Biochemist: The target is a DUF4298 domain-containing protein from Flavobacterium: MEKGDSTMTELIKLLELIKSKITADTDLMWTSYNSVEKLIAEIDLNSKLLENNNQQQSLGFFQHLFAPTGTFQEISMQNGWSDEYLKLASEFDTLYENLINKNL

The starting minibinder is: GFAEAVASGDADRVVAEIERLSGIAAPRIEGVILRGDEDSLRSFAVHVLRGLYREAGLSNEEIKRLLENDAEEEIRELLRLFERLRAELERQAQ

Co-folded model of the target and the binder:
């Protein structure tokens, strides 16, 4: 299949793994989210948009969440999975760069 | 500690202390310092300051209050540190 499909498949897998770490009792204290349900809903919406024609907007949304001071960094630290998150964040940075460079 | 690392002028020691205080991996720290815009650098300064307050024994509630009311000068001091760190990291990359 197309090269973009493989990278997109890996990104979707990464997002599902992040979602599996976000439980109903996740501490959101240092984030802009005040409910886990809203955070999950936004991740789900933007994951669907990645699969459709609005890829650029969704990539921006996820880049913001994966930013060094972003939501995923915060919740991983507050909820005890920061070591695992280091690998996931590094993987996202690679996938994001690959997707952005293909669009140039 | 952090104050000692800053006084040393050793960029690698400063980055290591920031990693310890913030929990953010060193390559991402260097990326924010080298390429971050004003909003990113300020968010990062707040993140480091939270680490300094935690090390001083403050609770999350006390830290939030301080950040809302009293931390502007400390944030500016960190931003000035980041400017110096950026210059040193750029020199090392030459």
């Amino acid at each position: 299949m197309e090269k973009g499909d493989s990278t997109m498949t890996e990104l979707i897998k990464l997002l599902e793994l992040i979602k599996s770490k976000i439980t109903a009792d996740t501490d959101l204290m240092w984030t802009s989210y005040n409910s886990v349900e809203k955070l999950i809903a936004e991740i789900d919406l933007n994951s669907k948009l990645l699969e459709n024609n609005n890829q650029q907007q969704s990539l921006g949304f996820f880049q913001h969440l994966f930013a060094p001071t972003g939501t995923f960094q915060e919740i991983s630290m507050q909820n005890g999975w920061s070591d695992e998150y280091l690998k996931l964040a590094s993987e996202f940075d690679t996938l994001y760069e690959n997707l952005i460079n293909k669009n140039l | 500690g952090f104050a000692e690392a800053v006084a040393s002028g050793d960029a690698d020691r400063v980055v290591a202390e920031i990693e310890r205080l913030s929990g953010i991996a060193a390559p991402r720290i260097e990326g924010v310092i080298l390429r971050g815009d004003e909003d990113s650098l300020r968010s990062f300064a707040v993140h480091v300051l939270r680490g300094l307050y935690r090390e001083a024994g403050l609770s999350n509630e006390e830290i939030k209050r301080l950040l809302e009311n009293d931390a502007e000068e400390e944030i500016r001091e960190l931003l000035r540190l980041f400017e110096r760190l950026r210059a040193e990291l750029e020199r090392q990359a030459q």

Structural biologist: All the structures and binding effects here are computed predictions rather than measurements.

Biochemist: Take I24M with R50Q. The binder's loop residue Ile24 rests on the target's Pro68 and Gln73, while its Arg50, in helix 4, lies against target Trp30 and forms a salt bridge with Glu74. Is this variant worth pursuing?

Structural biologist: No, it is predicted to bind far worse, with no reliable placement on the target. Glutamine cannot keep the charge pair, a plausible cause, though methionine may also fit poorly. The starting sequence remains the working design.

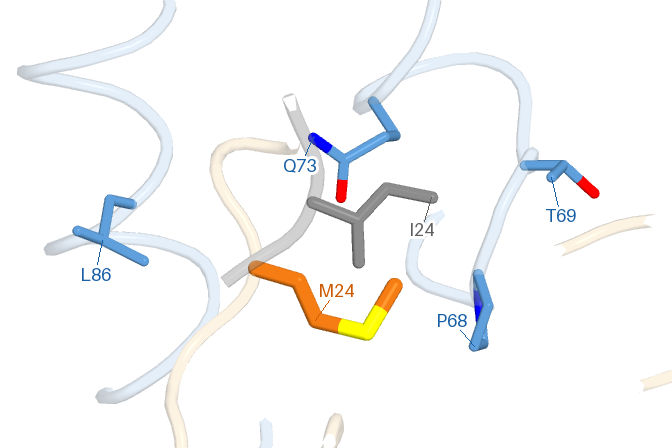
I24M near target Pro68, Thr69, Gln73 and Leu86, with the old side chain gray, the new one orange and target residues blue. Here and below, any dashes link polar atoms that lie close in one sampled model; a bond that most other predictions lack is treated as absent in the text.

Biochemist: Binder Val32, in helix 3, touches target Pro68, and binder Leu67, in helix 5, joins Arg50 against target Trp30. Is predicted binding lost with V32P, R50E and L67F?

Structural biologist: Yes, it declines sharply, and the modelled complex becomes uncertain. Glutamate would face the target's Glu74 with a like charge, and proline may disrupt helix 3, so there are several suspects.

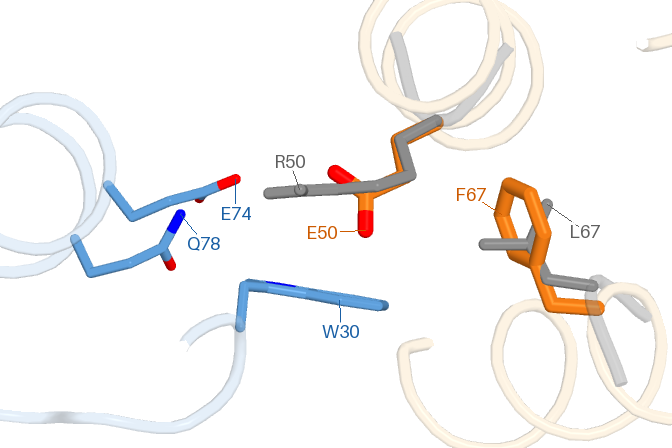
R50E and L67F laid onto the earlier pose, beside target Trp30, Glu74 and Gln78.

Biochemist: The binder's His47, in helix 4, contacts target Thr69 and hydrogen-bonds to Glu74, while its Arg76, in helix 5, has no steady partner. How does H47Y with R76E fare against the working design?

Structural biologist: About equally in the prediction, so neither swap is kept. Tyrosine preserves the Thr69 contact and the hydrogen bond, which may explain the tie. It also reaches target Met77, and binder Lys64 meets target Met29, without evident benefit.

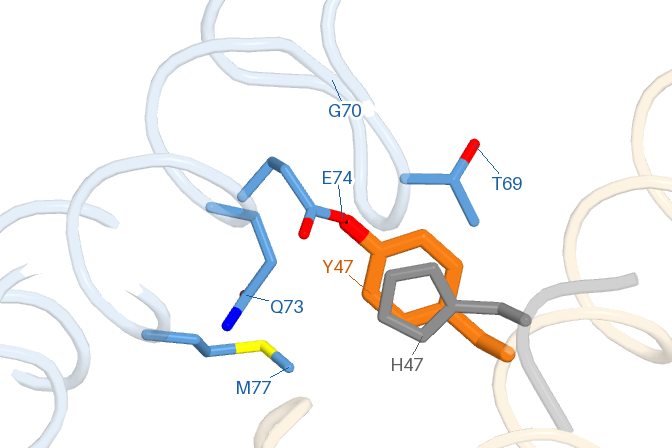
H47Y among target Thr69, Gly70, Gln73, Glu74 and Met77.

Biochemist: The binder's Phe44, in helix 4, leans on target Thr69, and its Glu61, in helix 5, makes no lasting contact. Is F44Q with E61F worth pursuing?

Structural biologist: No, predicted binding is much weaker, and no convincing pose emerges. Position 44 may need a nonpolar side chain, though the new phenylalanine could also be responsible.

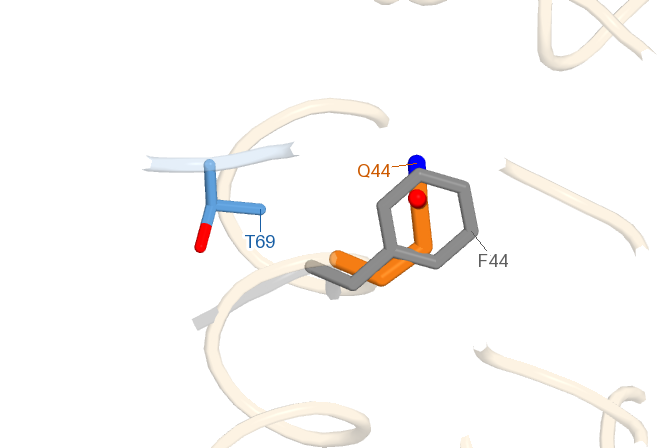
F44Q beside target Thr69.

Biochemist: R50I replaces the binder's link to target Trp30 and Glu74, and K64Y replaces a helix 5 lysine that only grazes target Met29 and Trp30. Does the pair cost predicted binding?

Structural biologist: Yes, a great deal, leaving the binder's position unresolved. Isoleucine offers nonpolar surface but no charge, so the missing salt bridge is again a candidate, alongside the bulky tyrosine.

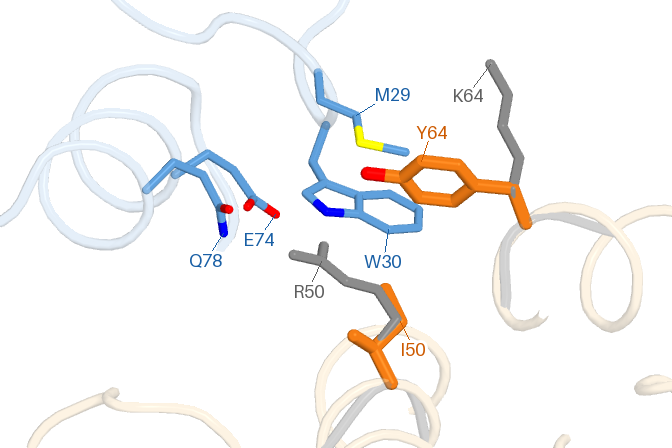
R50I and K64Y superimposed on the earlier pose, with target Met29, Trp30, Glu74 and Gln78.

Biochemist: How does F44L with H47Y compare? Both original binder residues touch target Thr69, and the histidine also bonds to target Glu74.

Structural biologist: It is predicted to fare better, and becomes the working design. Binder Leu44 only brushes Thr69, while binder Tyr47 lies against target Thr69, Gln73, Glu74 and Met77, hydrogen-bonding to Glu74 and the Thr69 backbone. Since the earlier tyrosine variant only tied, the smaller leucine may let the ring settle.

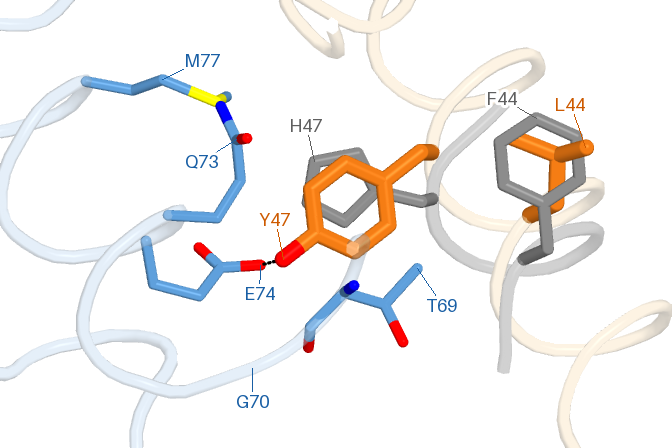
H47Y and F44L with target Thr69, Gly70, Gln73, Glu74 and Met77.

Biochemist: In the binder's helix 4, Ser43 touches target Thr69, and Arg54 skims target Trp30 and Gln78. Is S43Y with R54N worth pursuing?

Structural biologist: No, it is expected to bind worse. The tyrosine still touches Thr69, the asparagine has no steady partner, and binder Ile63 gains contact with Trp30. Losing a positive charge near an acidic patch might matter, but the contacts don't settle it.

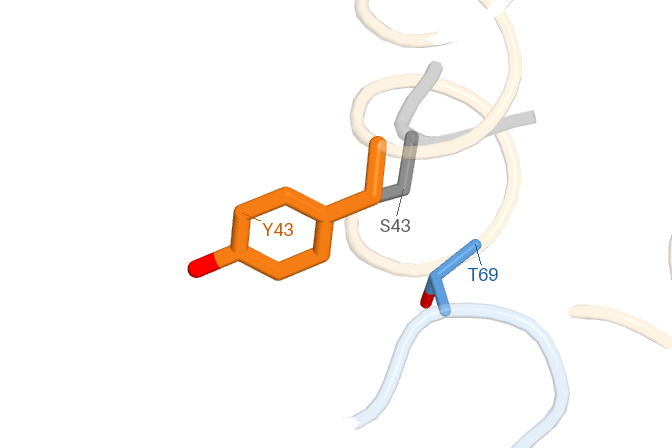
S43Y next to target Thr69.

Biochemist: In the binder's loops, Ala25 just reaches target Leu86, and Leu58 has no stable target contact. Is predicted binding lost with A25G and L58F?

Structural biologist: No, it is gained, and both swaps join the working design. Their own contacts hardly change, although binder Ile63 settles against target Trp30. That also happens in the preceding, weaker variant, so the contacts don't explain the gain.

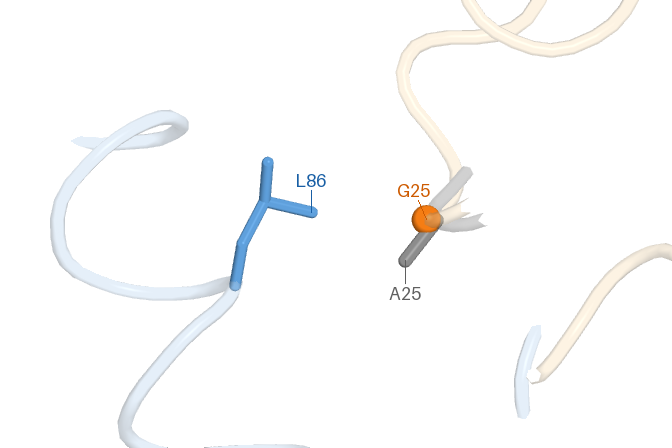
A25G near target Leu86.

Biochemist: Binder Lys64 now rests on target Met29 and Trp30, and binder Arg50 still engages target Trp30 and Glu74. How does R50Q with K64Y fare?

Structural biologist: Far worse in the prediction, with no dependable pose. Glutamine is polar but neutral, which suggests that polarity cannot substitute for charge, though the tyrosine clouds that reading.

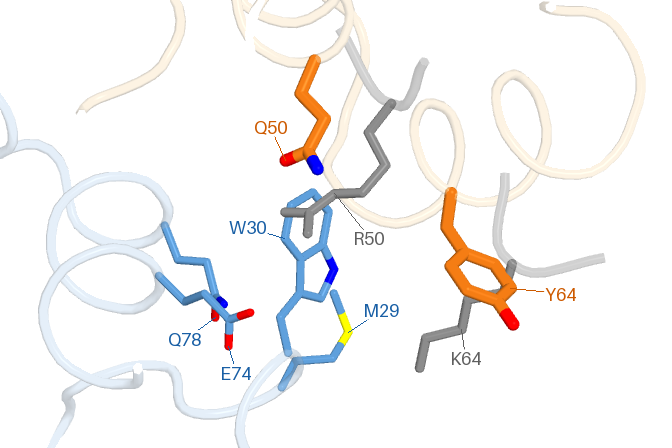
R50Q and K64Y beside target Met29, Trp30, Glu74 and Gln78.

Biochemist: The binder's Arg28, in helix 3, hydrogen-bonds to the target's Phe66 backbone, touches Pro68 and Ala89, and pairs with Asp93. Binder Asn60, in helix 5, sits against target Met29 and Trp30. Is R28N with N60Y worth pursuing?

Structural biologist: No, computed binding is far poorer, and the placement is unreliable. Asparagine is uncharged and probably too short to span the arginine's partners, while tyrosine might crowd its neighbors.

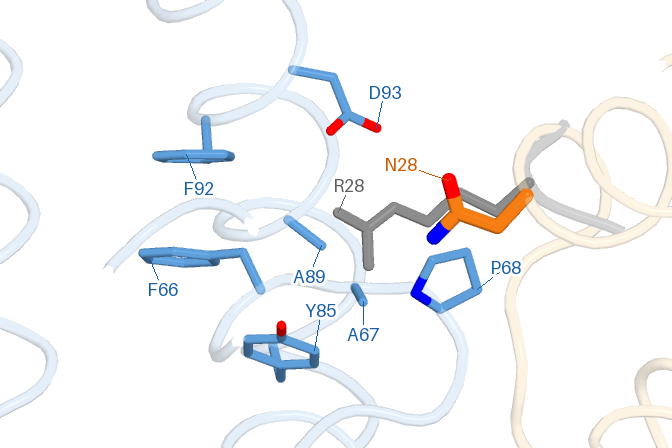
R28N laid onto the earlier pose, with target Phe66, Ala67, Pro68, Tyr85, Ala89, Phe92 and Asp93.

Biochemist: Along the binder's helix 4, Ser43 touches target Thr69, Tyr47 engages target Thr69, Met77 and Glu74, and Arg50 spans target Trp30 and Glu74. Is predicted binding lost with S43A, Y47W and R50W?

Structural biologist: Yes, it falls steeply, with no clear docking arrangement. Two bulky tryptophans replace the hydroxyl and the charge that suit Glu74, which plausibly hurts, but no swap is isolated.

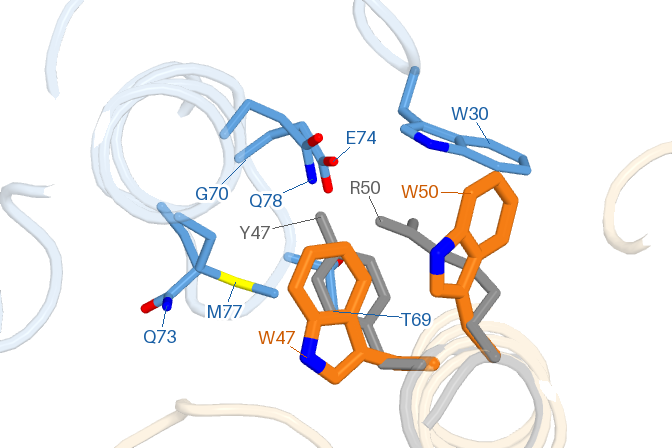
Y47W and R50W on the earlier pose, with target residues including Trp30, Thr69, Glu74 and Met77.

Biochemist: Binder Ile63, in helix 5, shares target Trp30 with the salt-bridging binder Arg50. How does R50G with I63Y compare with the working design?

Structural biologist: It is predicted to fare much worse, and its contacts cannot be assigned. Glycine removes the side chain and may loosen the helix, while tyrosine may be too large beside Trp30.

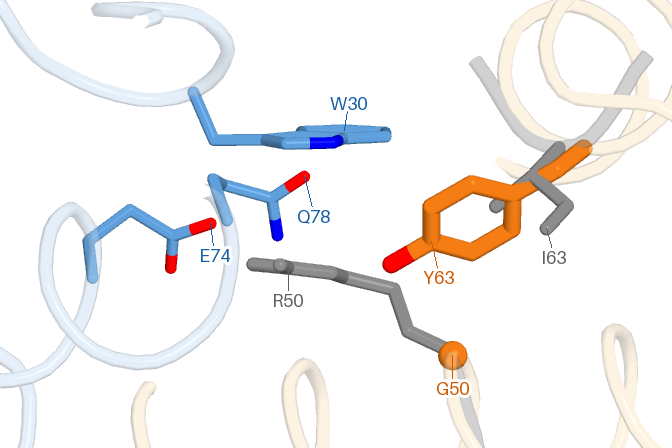
R50G and I63Y overlaid on the earlier pose, near target Trp30, Glu74 and Gln78.

Biochemist: Is the G51Q, N60D and E73P variant worth pursuing? Binder Asn60 touches target Met29 and Trp30, whereas the binder's Gly51, in helix 4, and Glu73, in helix 5, lack steady partners.

Structural biologist: Yes, it is predicted to bind better, and all three swaps enter the working design. Binder Asp60 keeps both contacts and adds a hydrogen bond to target Gln78. The glutamine grazes target Met77, and the proline makes no steady contact.

Elsewhere, binder Tyr47 moves its hydrogen bond from target Glu74 to Gln73, binder Ser22 takes over from Gly23 in a backbone bond to that same glutamine, and binder Ser43 leaves target Thr69. The rearranged bonds may help, as may replacing a helical glycine, but the credit cannot be divided.

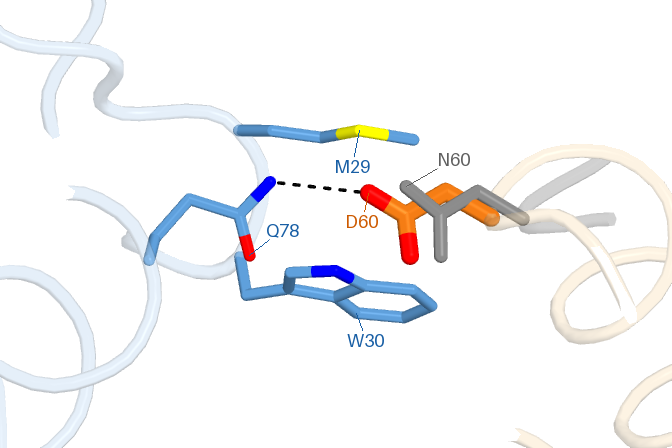
N60D with target Met29, Trp30 and Gln78.

Biochemist: Neither Arg76 nor Glu90, in the binder's helix 5, consistently touches the target. Is predicted binding lost with R76E and E90R?

Structural biologist: No, it is preserved, probably because the new residues also stay off the interface. The working design is unchanged.

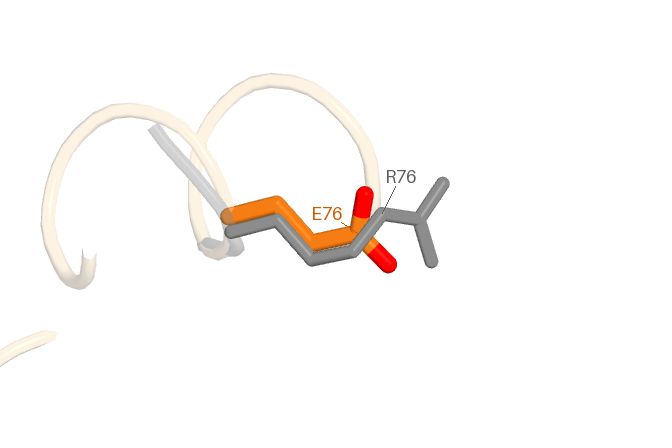
R76E, with no target residue close enough to draw.

Biochemist: Binder Ile63 and Leu67 both press against target Trp30. How does I63V with L67R fare?

Structural biologist: Worse, by prediction. Valine still reaches Trp30, but arginine has no steady contact, and binder Tyr47 loses its hydrogen bond to target Gln73. Reduced nonpolar cover on the tryptophan ring is a likely reason.

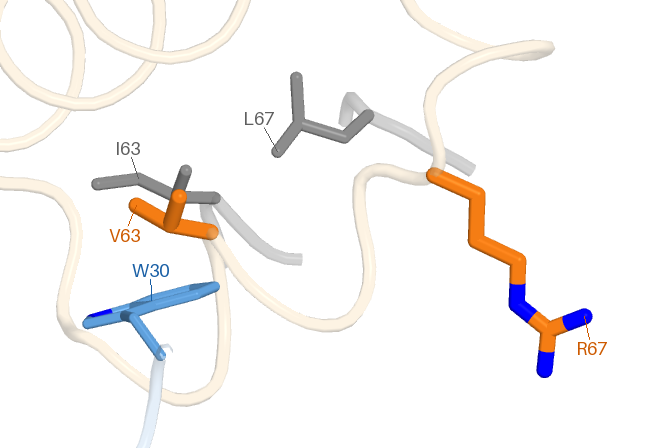
I63V and L67R around target Trp30.

Biochemist: Binder Leu44 brushes target Thr69, and binder Lys64 lies across target Met29 and Trp30. Is L44E with K64W worth pursuing?

Structural biologist: No, modelled binding is weaker. Glutamate only skims target Pro68 and Thr69, and the new tryptophan keeps Trp30 but loses Met29. Either that loss or a charge at a formerly nonpolar position could account for it.

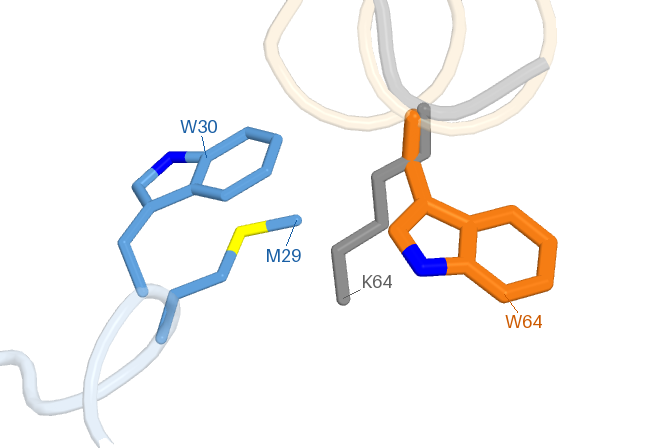
K64W beside target Met29 and Trp30.

Biochemist: Binder Arg28 still holds the target's Phe66 backbone, Ala89 and Asp93, while binder Leu44 just reaches target Thr69. Is predicted binding lost with R28Y and L44P?

Structural biologist: Yes, it drops heavily, leaving no trustworthy pose. Tyrosine cannot supply the salt bridge, and proline may distort helix 4. Either could be enough.

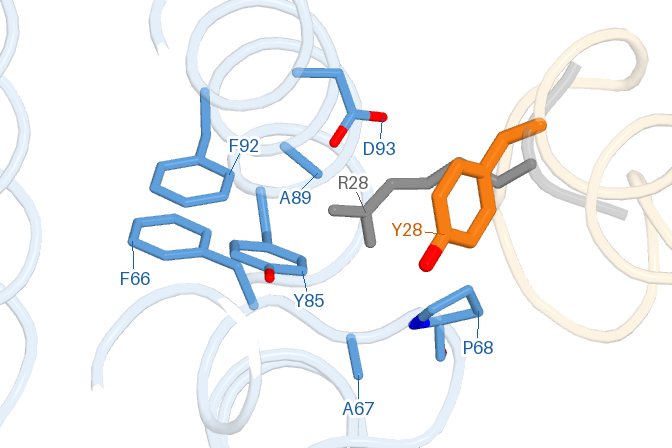
R28Y placed on the earlier pose, with target Phe66, Ala67, Pro68, Tyr85, Ala89, Phe92 and Asp93.

Biochemist: Which design is best overall?

Structural biologist: The one carrying A25G, F44L, H47Y, G51Q, L58F, N60D and E73P, which is predicted to bind far better than the start: GFAEAVASGDADRVVAEIERLSGIGAPRIEGVILRGDEDSLRSLAVYVLRQLYREAGFSDEEIKRLLENDAEPEIRELLRLFERLRAELERQAQ

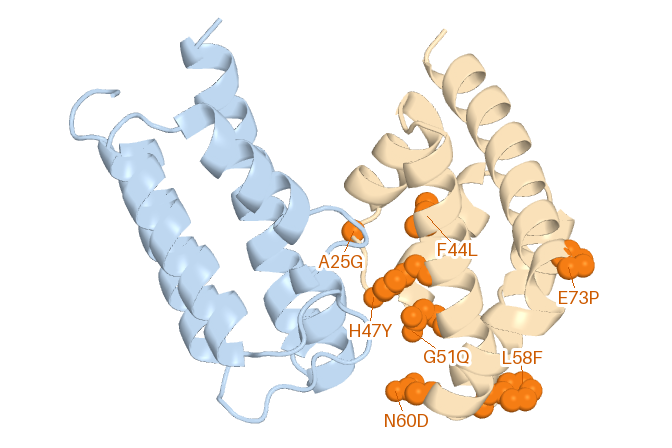
The final complex, with the target pale blue, the binder pale orange and side chains that differ from the start as orange spheres.

Biochemist: What does this target want from a binder?

Structural biologist: The predictions favor long, positive side chains opposite its acids: binder Arg28 at target Asp93, and binder Arg50 at target Glu74. Every variant replacing either fares far worse, though each carries other swaps too.

They also favor aliphatic surface around target Trp30, from binder Ile63, Leu67 and the stems of Arg50 and Lys64, and on target Pro68, from binder Ile24 and Val32. Tyrosine at binder position 47, paired with leucine at 44, suits the target's Thr69, Gln73 and Glu74 patch. Polar groups complete the modelled interface, with binder Arg54 and Asp60 bonding to target Gln78, and the binder's Ser22 backbone to target Gln73.

With the same caution about combined swaps, the predictions argue against polar side chains at binder position 44, large aromatics at 64, charge at 67, and proline at the helical interface positions 32 and 44, although proline is accommodated at 73, outside the interface.